The target is a phosphate ABC transporter substrate-binding protein from a Gammaproteobacteria bacterium.

Target sequence: MFTASAKLLVAALLTAGCALARAADLYVICNAHVSLSPADVRDLFLGEKQFAGAVKLVPVDNGAAQTMFLGKVLQMNLAKYSTTWTKKSFRDGLNPPLVADSDAEALAMVKRTPGACSYVTTLAGVDVVVVSKQ

Starting nanobody, numbered sequentially along the chain: QVQLVESGGGMVQPGGSLRLSCAASGFPHGPKDLSWVRRAPGKGPEWVSTINDDDDETDYADSVKGRFTISRDNAKNTLYLQMNSLKPEDTALYYCAKIHFRKSDGRTYWGQGTQVTVSS

Modelled complex:
């Protein structure tokens, strides 16, 4: 059982590795001083969590990856997300997240803004905390 | 450019009905989700209702649930608010609004508002 499965997996990995580029992943990232669990990400982006300890959180949406984030992490579409923030804005006075235009802009905002969290599909050599990978 | 224009307001007696309209223009793929917001005399803005674009899912403030119905006609790019069983506390300036998530040209679009007055 063990030896047959190992042989098949090794052969498949070798041929697939040569033929395939890695598909885009989704990384949830935060500023260096943020301590946030993967379970808290939903509450952050839905306006239910505004602090991690003493740190005020700053959610930042990324327009380039938003549809993927909403589907994979929040299990909702843009319309439901918009409804949630419309209610938070008008009823509770909370502002919706600012929207970065790209992975590069989202990453830059997270690096320079205390408490900021966002998400990207490409993550290269940066000083941010990776909260989750989807 | 994006425009939202409300109409259909007026004076009505308690228990009456009105239908508000919001003509939306300048949205290349239609105005995805739209909301009704009202401002009563001496009060801040109050969210009333939202309809999303993808599945016509609706949501309402507790104060209007069961009496108000939000709908839209995508062929006309028009949002509606059917208001039944109107009460004096529904007296307000009613706005059509959209929160913009993907553009730098503003976070919220508003119309000019249409006045609803419920009085005997």
């Amino acid at each position: 059982m063990f030896t047959a499965s190992a042989k098949l997996l090794v052969a498949a990995l070798l041929t697939a590795g040569c033929a395939l580029a890695r598909a885009a992943d989704l990384y949830v990232i935060c500023n260096a001083h943020v301590s946030l669990s993967p379970a808290d990400v939903r509450d952050l982006f839905l306006g239910e969590k505004q602090f991690a300890g003493a740190v005020k959180l700053v959610p930042v949406d990324n327009g380039a990856a938003q549809t993927m984030f909403l589907g994979k992490v929040l299990q909702m579409n843009l319309a439901k997300y918009s409804t949630t923030w419309t209610k938070k804005s008008f009823r509770d006075g909370l502002n919706p997240p600012l929207v970065a235009d790209s992975d590069a802009e989202a990453l830059a905002m997270v690096k320079r803004t205390p408490g900021a969290c966002s998400y990207v599909t490409t993550l290269a050599g940066v000083d941010v905390v990776v909260v989750s990978k989807q | 450019q994006v425009q939202l224009v409300e109409s259909g307001g007026g004076m009505v007696q308690p228990g009456g009905s009105l239908r508000l309209s919001c003509a939306a223009s300048g949205f290349p793929h239609g105005p995805k989700d739209l909301s009704w917001v009202r401002r009563a005399p001496g009060k801040g803005p109050e969210w009333v209702s939202t309809i999303n674009d993808d599945d016509d899912e609706t949501d309402y403030a507790d104060s209007v649930k069961g009496r108000f119905t939000i709908s839209r006609d995508n062929a006309k790019n028009t949002l509606y608010l059917q208001m039944n069983s109107l009460k004096p506390e529904d007296t307000a300036l009613y706005y059509c609004a959209k929160i913009h998530f993907r553009k730098s040209d503003g976070r919220t679009y508003w119309g000019q508002g249409t006045q609803v007055t419920v009085s005997s």

All structures and changes in binding here are computed, not measured.

## Step 1: F101R/G106N

The double swap F101R/G106N, in the binder's CDR3, comes out ahead in the prediction. Phe101 rested against target Trp85 and Pro96. Arg101 keeps the Pro96 contact, reaches Val99, forms a salt bridge with Asp61 and hydrogen-bonds to the backbone of Pro97. Binder Gly106 had no lasting contact, whereas Asn106 hydrogen-bonds to the target backbone at Pro96.

Between them, binder Arg102 gains a backbone-to-backbone hydrogen bond with target Val99, and binder Lys103 a salt bridge with target Asp101. This target loop seems to suit hydrogen-bond donors, though the credit cannot be divided between the swaps. Both carry forward in the reference, the best design so far.

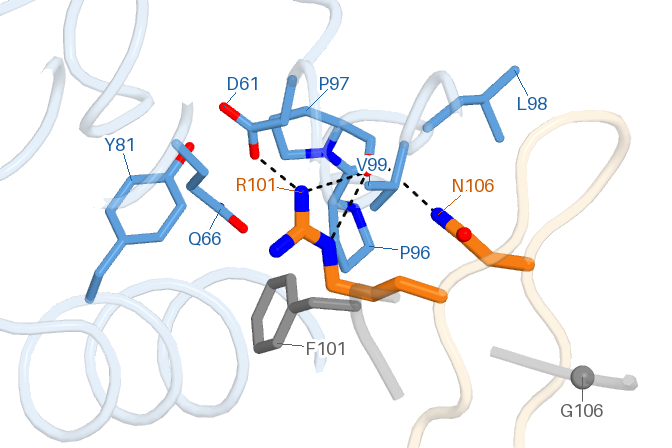
F101R/G106N, with old side chains in gray, new ones in orange and target residues, including Asp61, Pro96, Pro97 and Val99, in blue. Dashes in these pictures mark polar contacts in a single prediction; some don't hold up in repeat predictions, and the text doesn't count them.

## Step 2: S104P

S104P, also in CDR3, is computed to be unfavorable. Serine and proline both only graze target Leu98, but the backbone bond between binder Arg102 and target Val99 disappears. Proline restricts the backbone and may bend the loop away from that pairing. Ser104 stays.

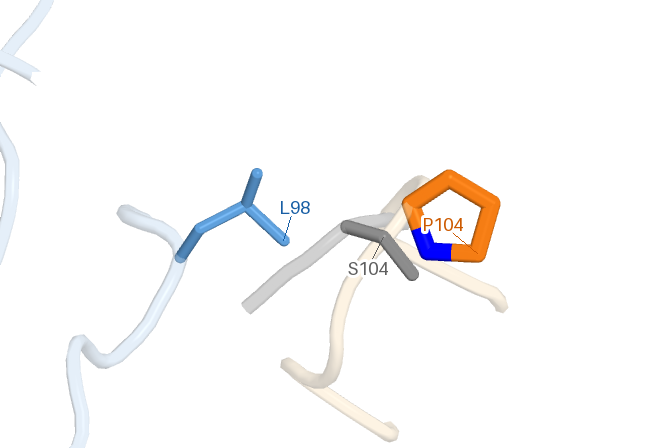
S104P beside target Leu98.

## Step 3: D33P/R101W

D33P/R101W comes out behind the reference in the prediction. In CDR1, Pro33 touches target Ser82 but lacks the hydrogen bond that Asp33 made to it. Binder Trp101 bonds to that serine and lies against target Trp85 and Pro96, giving up arginine's links to Asp61 and Pro97.

The backbone bond to target Val99 also goes. New contacts from binder Thr50 and Asn52 to target Thr83 apparently do not compensate, and neither swap is kept.

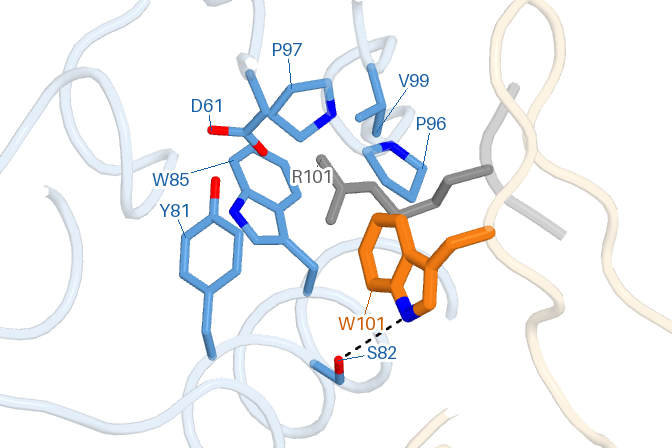
R101W among target Asp61, Ser82, Trp85, Pro96 and Pro97.

## Step 4: K103S/D105M

The CDR3 pair K103S/D105M is computed to be favorable and joins the reference. Lys103 formed salt bridges with target Asp101 and Glu105, while Ser103 only skims that area. Binder position 105 brushes target Leu98 as either aspartate or methionine. The contacts do not explain the gain, but they suggest that those salt bridges are dispensable.

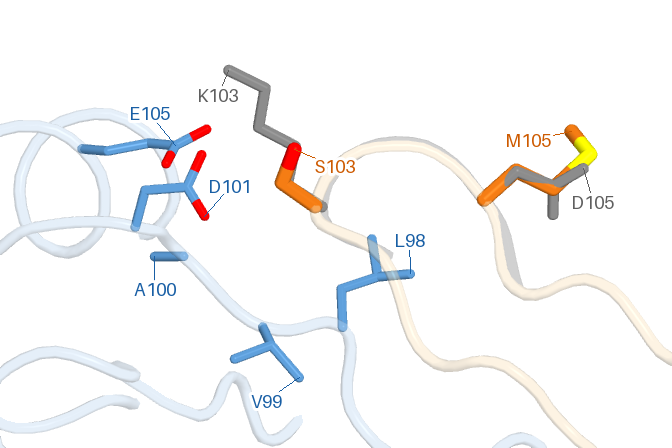
K103S/D105M near target Leu98, Asp101 and Glu105.

## Step 5: A97V/I99F

With A97V/I99F, at the start of CDR3, the design falls far behind in the prediction. Ala97 and Ile99 both sat against target Phe90, and Ile99 also met Pro96. Val97 makes no lasting contact, while Phe99 keeps target Phe90 and trades Pro96 for Thr86. Binder Thr108 loses Phe90 too. The space around that ring may be too tight for the combined extra bulk, and the reference is unchanged.

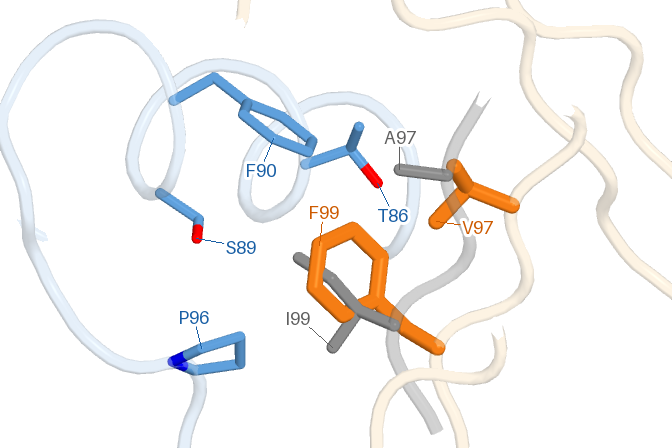
A97V/I99F with target Thr86, Ser89, Phe90 and Pro96.

## Step 6: S35D

In CDR1, S35D is computed to be unfavorable. Ser35 lay against target Phe90, whereas Asp35 only just reaches Thr86. Binder Ala97 also loses Phe90, Asp33 its hydrogen bond to target Ser82, and Glu57 its salt bridge to target Lys80, although Ser103 gains a hydrogen bond to target Glu105. A carboxylate is costly to shield from water, which probably makes it a poor neighbor for the phenyl ring. Ser35 is retained.

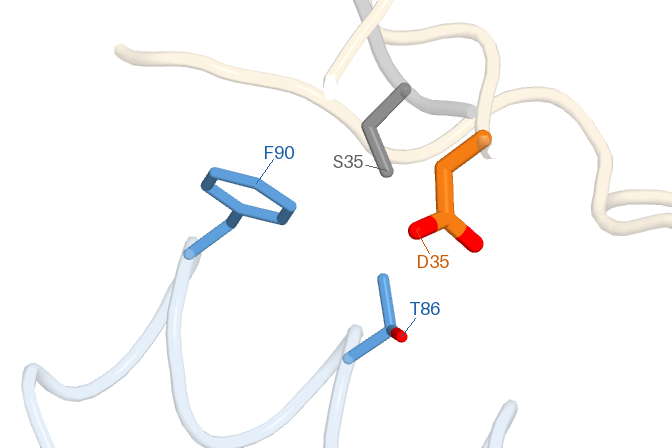
S35D with target Thr86 and Phe90.

## Step 7: R101Y

R101Y alone comes out far behind in the prediction. Tyr101 touches and hydrogen-bonds to target Ser82, but has none of arginine's contacts with Asp61, Pro96, Pro97 or Val99. Binder Ile99 loses target Pro96, and the backbone pairing with Val99 breaks. This single swap shows how much Arg101 matters, probably because a neutral ring cannot match its charge and reach. Arginine stays.

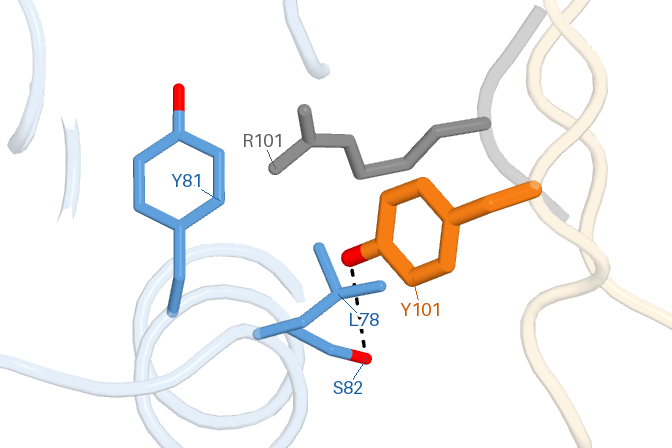
R101Y near target Leu78, Tyr81 and Ser82, with the old binder laid onto the new pose.

## Step 8: R101K/R102W

R101K/R102W is computed to be strongly unfavorable and is dropped. The two arginines tied CDR3 to target Asp61 and the loop around Val99. The variant cannot be placed reliably on the target, so there are no new contacts to interpret. Lysine keeps the charge but lacks arginine's flat hydrogen-bonding group, and tryptophan adds bulk. Either swap could be responsible.

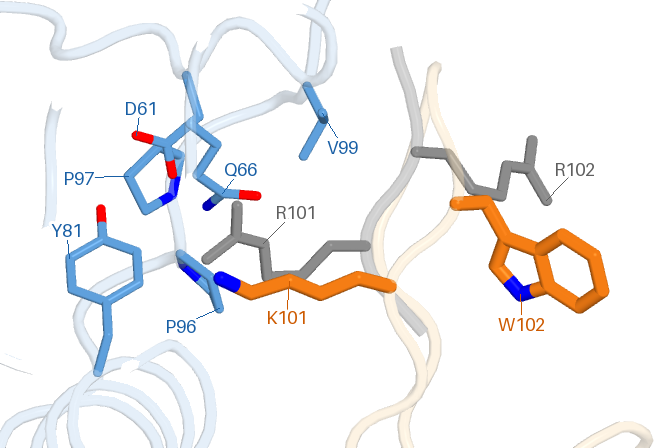
R101K/R102W with target Asp61, Pro96, Pro97 and Val99.

## Step 9: E57V/R101W

E57V/R101W leaves the design far behind in the prediction. In CDR2, Val57 exchanges glutamate's salt bridge with target Lys80 for contact with Thr83. Binder Trp101 leans on target Ser82, Trp85 and Pro96, without the bonds to Asp61 and Pro97.

Binder Pro31 gains target Leu78, and Asp33 hydrogen-bonds to target Thr83 and Thr86. However, Ile99 and Arg102 lose their hold on the target loop as in step 7, which suggests that removing Arg101 is again costly. The reference stands.

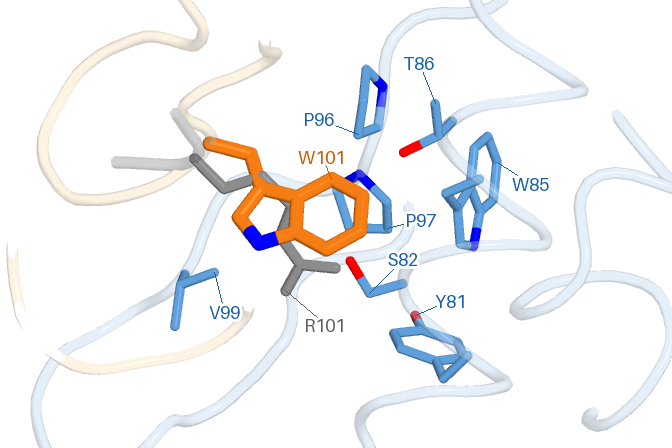
R101W with target Ser82, Trp85, Thr86 and Pro96.

## Step 10: R102G

R102G, in CDR3, comes out ahead in the prediction and is carried forward. Gly102 makes the same backbone hydrogen bond to target Val99 as Arg102, a bond that needs no side chain. The unchanged contact does not explain the gain, though glycine may let the loop settle with less strain.

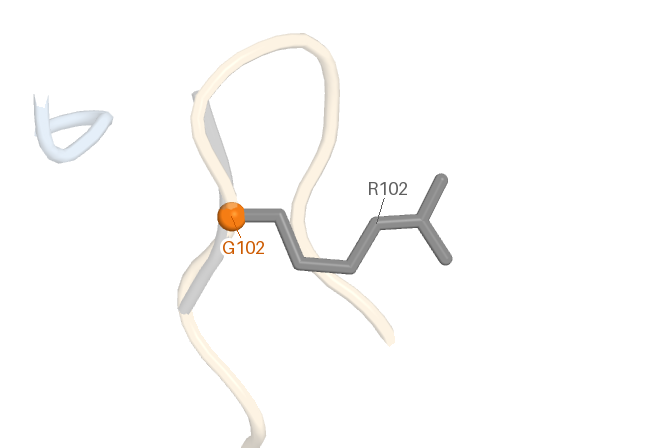
R102G, with no target residue near enough to be drawn.

## Step 11: D33L/R101W

D33L/R101W is computed to be highly unfavorable. Leu33 touches target Ser82 without aspartate's hydrogen bond. Trp101 contacts target Ser82, Pro96 and Val99 but forfeits the bonds to Asp61 and Pro97, and binder Asn106 loses a hydrogen bond to target Asn95. Nonpolar contact seems a poor substitute for these polar links, and both swaps are discarded.

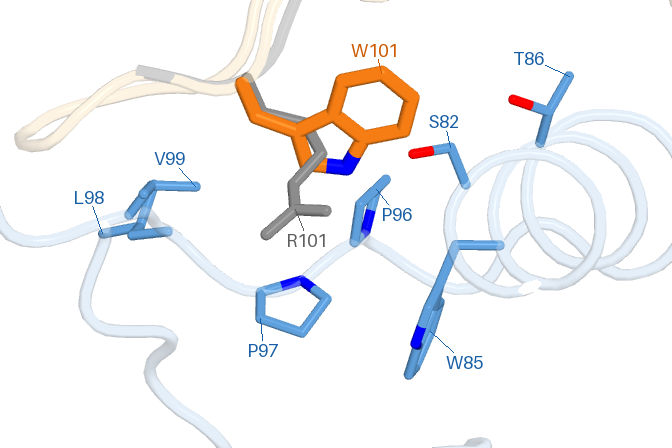
R101W beside target Ser82, Trp85, Pro96 and Val99.

## Step 12: N52S

The CDR2 swap N52S is computed to be favorable and enters the reference. Asn52 hydrogen-bonded to target Thr83 and the backbone of Ala79, while Ser52 simply rests against Ala79. Binder Glu57 now meets target Ala79 too, and Ile99 meets target Thr86. The smaller side chain may let its neighbors fit more closely, outweighing the lost bonds.

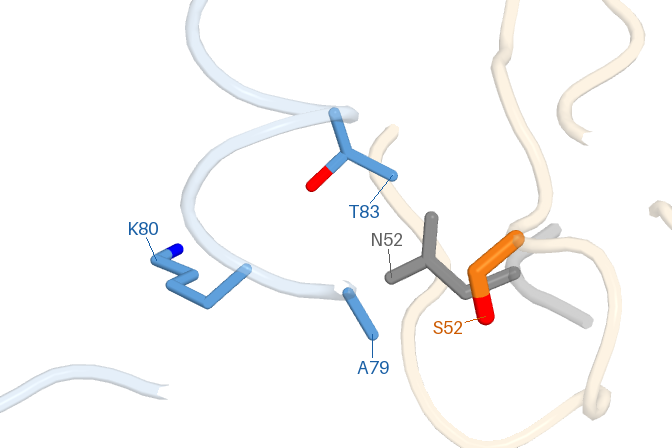
N52S with target Ala79, Lys80 and Thr83.

## Step 13: R107K

R107K comes out about level with the reference in the prediction. Neither side chain at this CDR3 position makes lasting contact with the target, and the charge is conserved, which plausibly explains the tie. Arg107 remains.

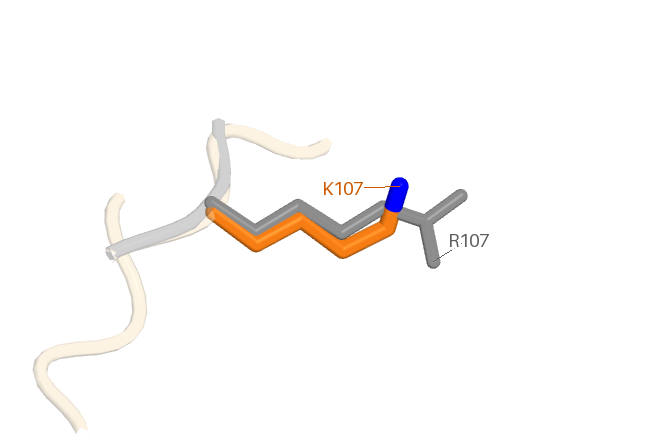
R107K, with no target residue close enough to show.

## Step 14: E57V

On its own, E57V is computed to be roughly neutral and is not adopted. In the current reference, Glu57 lies against target Ala79 and Lys80 without a salt bridge. Val57 touches Ala79 and Thr83 instead, and binder Asp55 gains contact with Ala79. This even trade points to R101W as the main cost in step 9, although the reference has since changed.

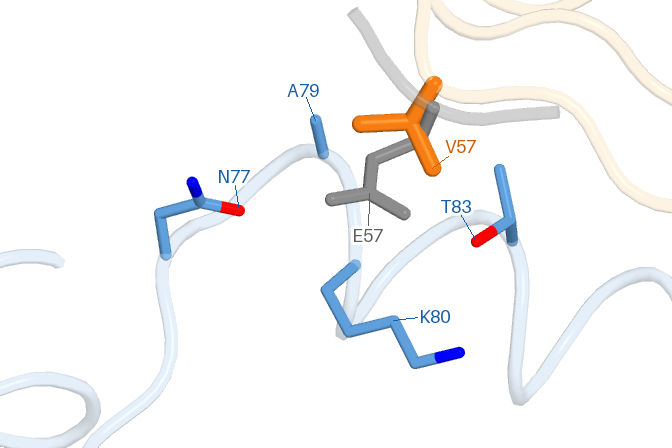
E57V with target Asn77, Ala79, Lys80 and Thr83.

## Step 15: E57V/S104E

E57V/S104E roughly ties with the reference in the prediction. Val57 retains glutamate's contacts with target Ala79 and Lys80 and adds Thr83. Binder Glu104, like serine, merely grazes target Leu98. This tolerance suggests that the loss in step 2 came from proline's backbone constraint. Neither swap is kept.

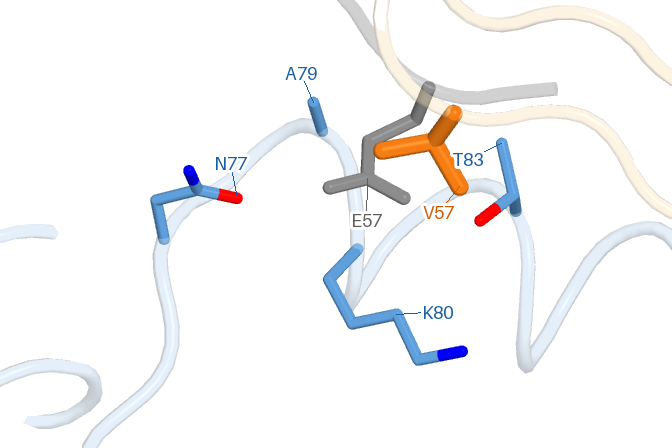
E57V near target Ala79, Lys80 and Thr83.

## The resulting design

The best design carries F101R/R102G/K103S/D105M/G106N in CDR3 and N52S in CDR2. It comes out far ahead of the start in the prediction, with a confidently modelled interface.

Final sequence: QVQLVESGGGMVQPGGSLRLSCAASGFPHGPKDLSWVRRAPGKGPEWVSTISDDDDETDYADSVKGRFTISRDNAKNTLYLQMNSLKPEDTALYYCAKIHRGSSMNRTYWGQGTQVTVSS

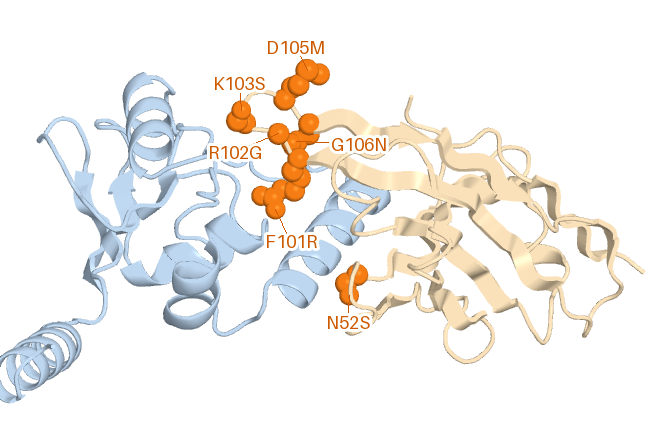
The whole final complex, with the target pale blue, the binder pale orange and the side chains that differ from the start as orange spheres.

Along the target's loops, the predictions favor arginine at binder position 101, pairing with target Asp61 and bonding to the backbone of Pro97. Beside it they favor Gly102, whose backbone pairs with target Val99. Binder Asn106, never tested alone, adds hydrogen bonds to target Asn95 and Pro96.

On the target's helix, Phe90 is surrounded by binder Ser35, Val37, Trp47, Ala97, Ile99, Thr108 and Trp110, and the predictions favor keeping this lining uncharged and at its present size. They also prefer a small serine at binder position 52, against target Ala79. Polar contacts along the helix join binder Asp33 to target Ser82 and binder Asp59 to target Lys87.

Binder positions 57 and 107 tolerate valine and lysine respectively, and 103 appears not to need a salt bridge. The predictions argue against an aromatic residue at 101, proline at 104, aspartate at 35 and enlarging 97 and 99 together.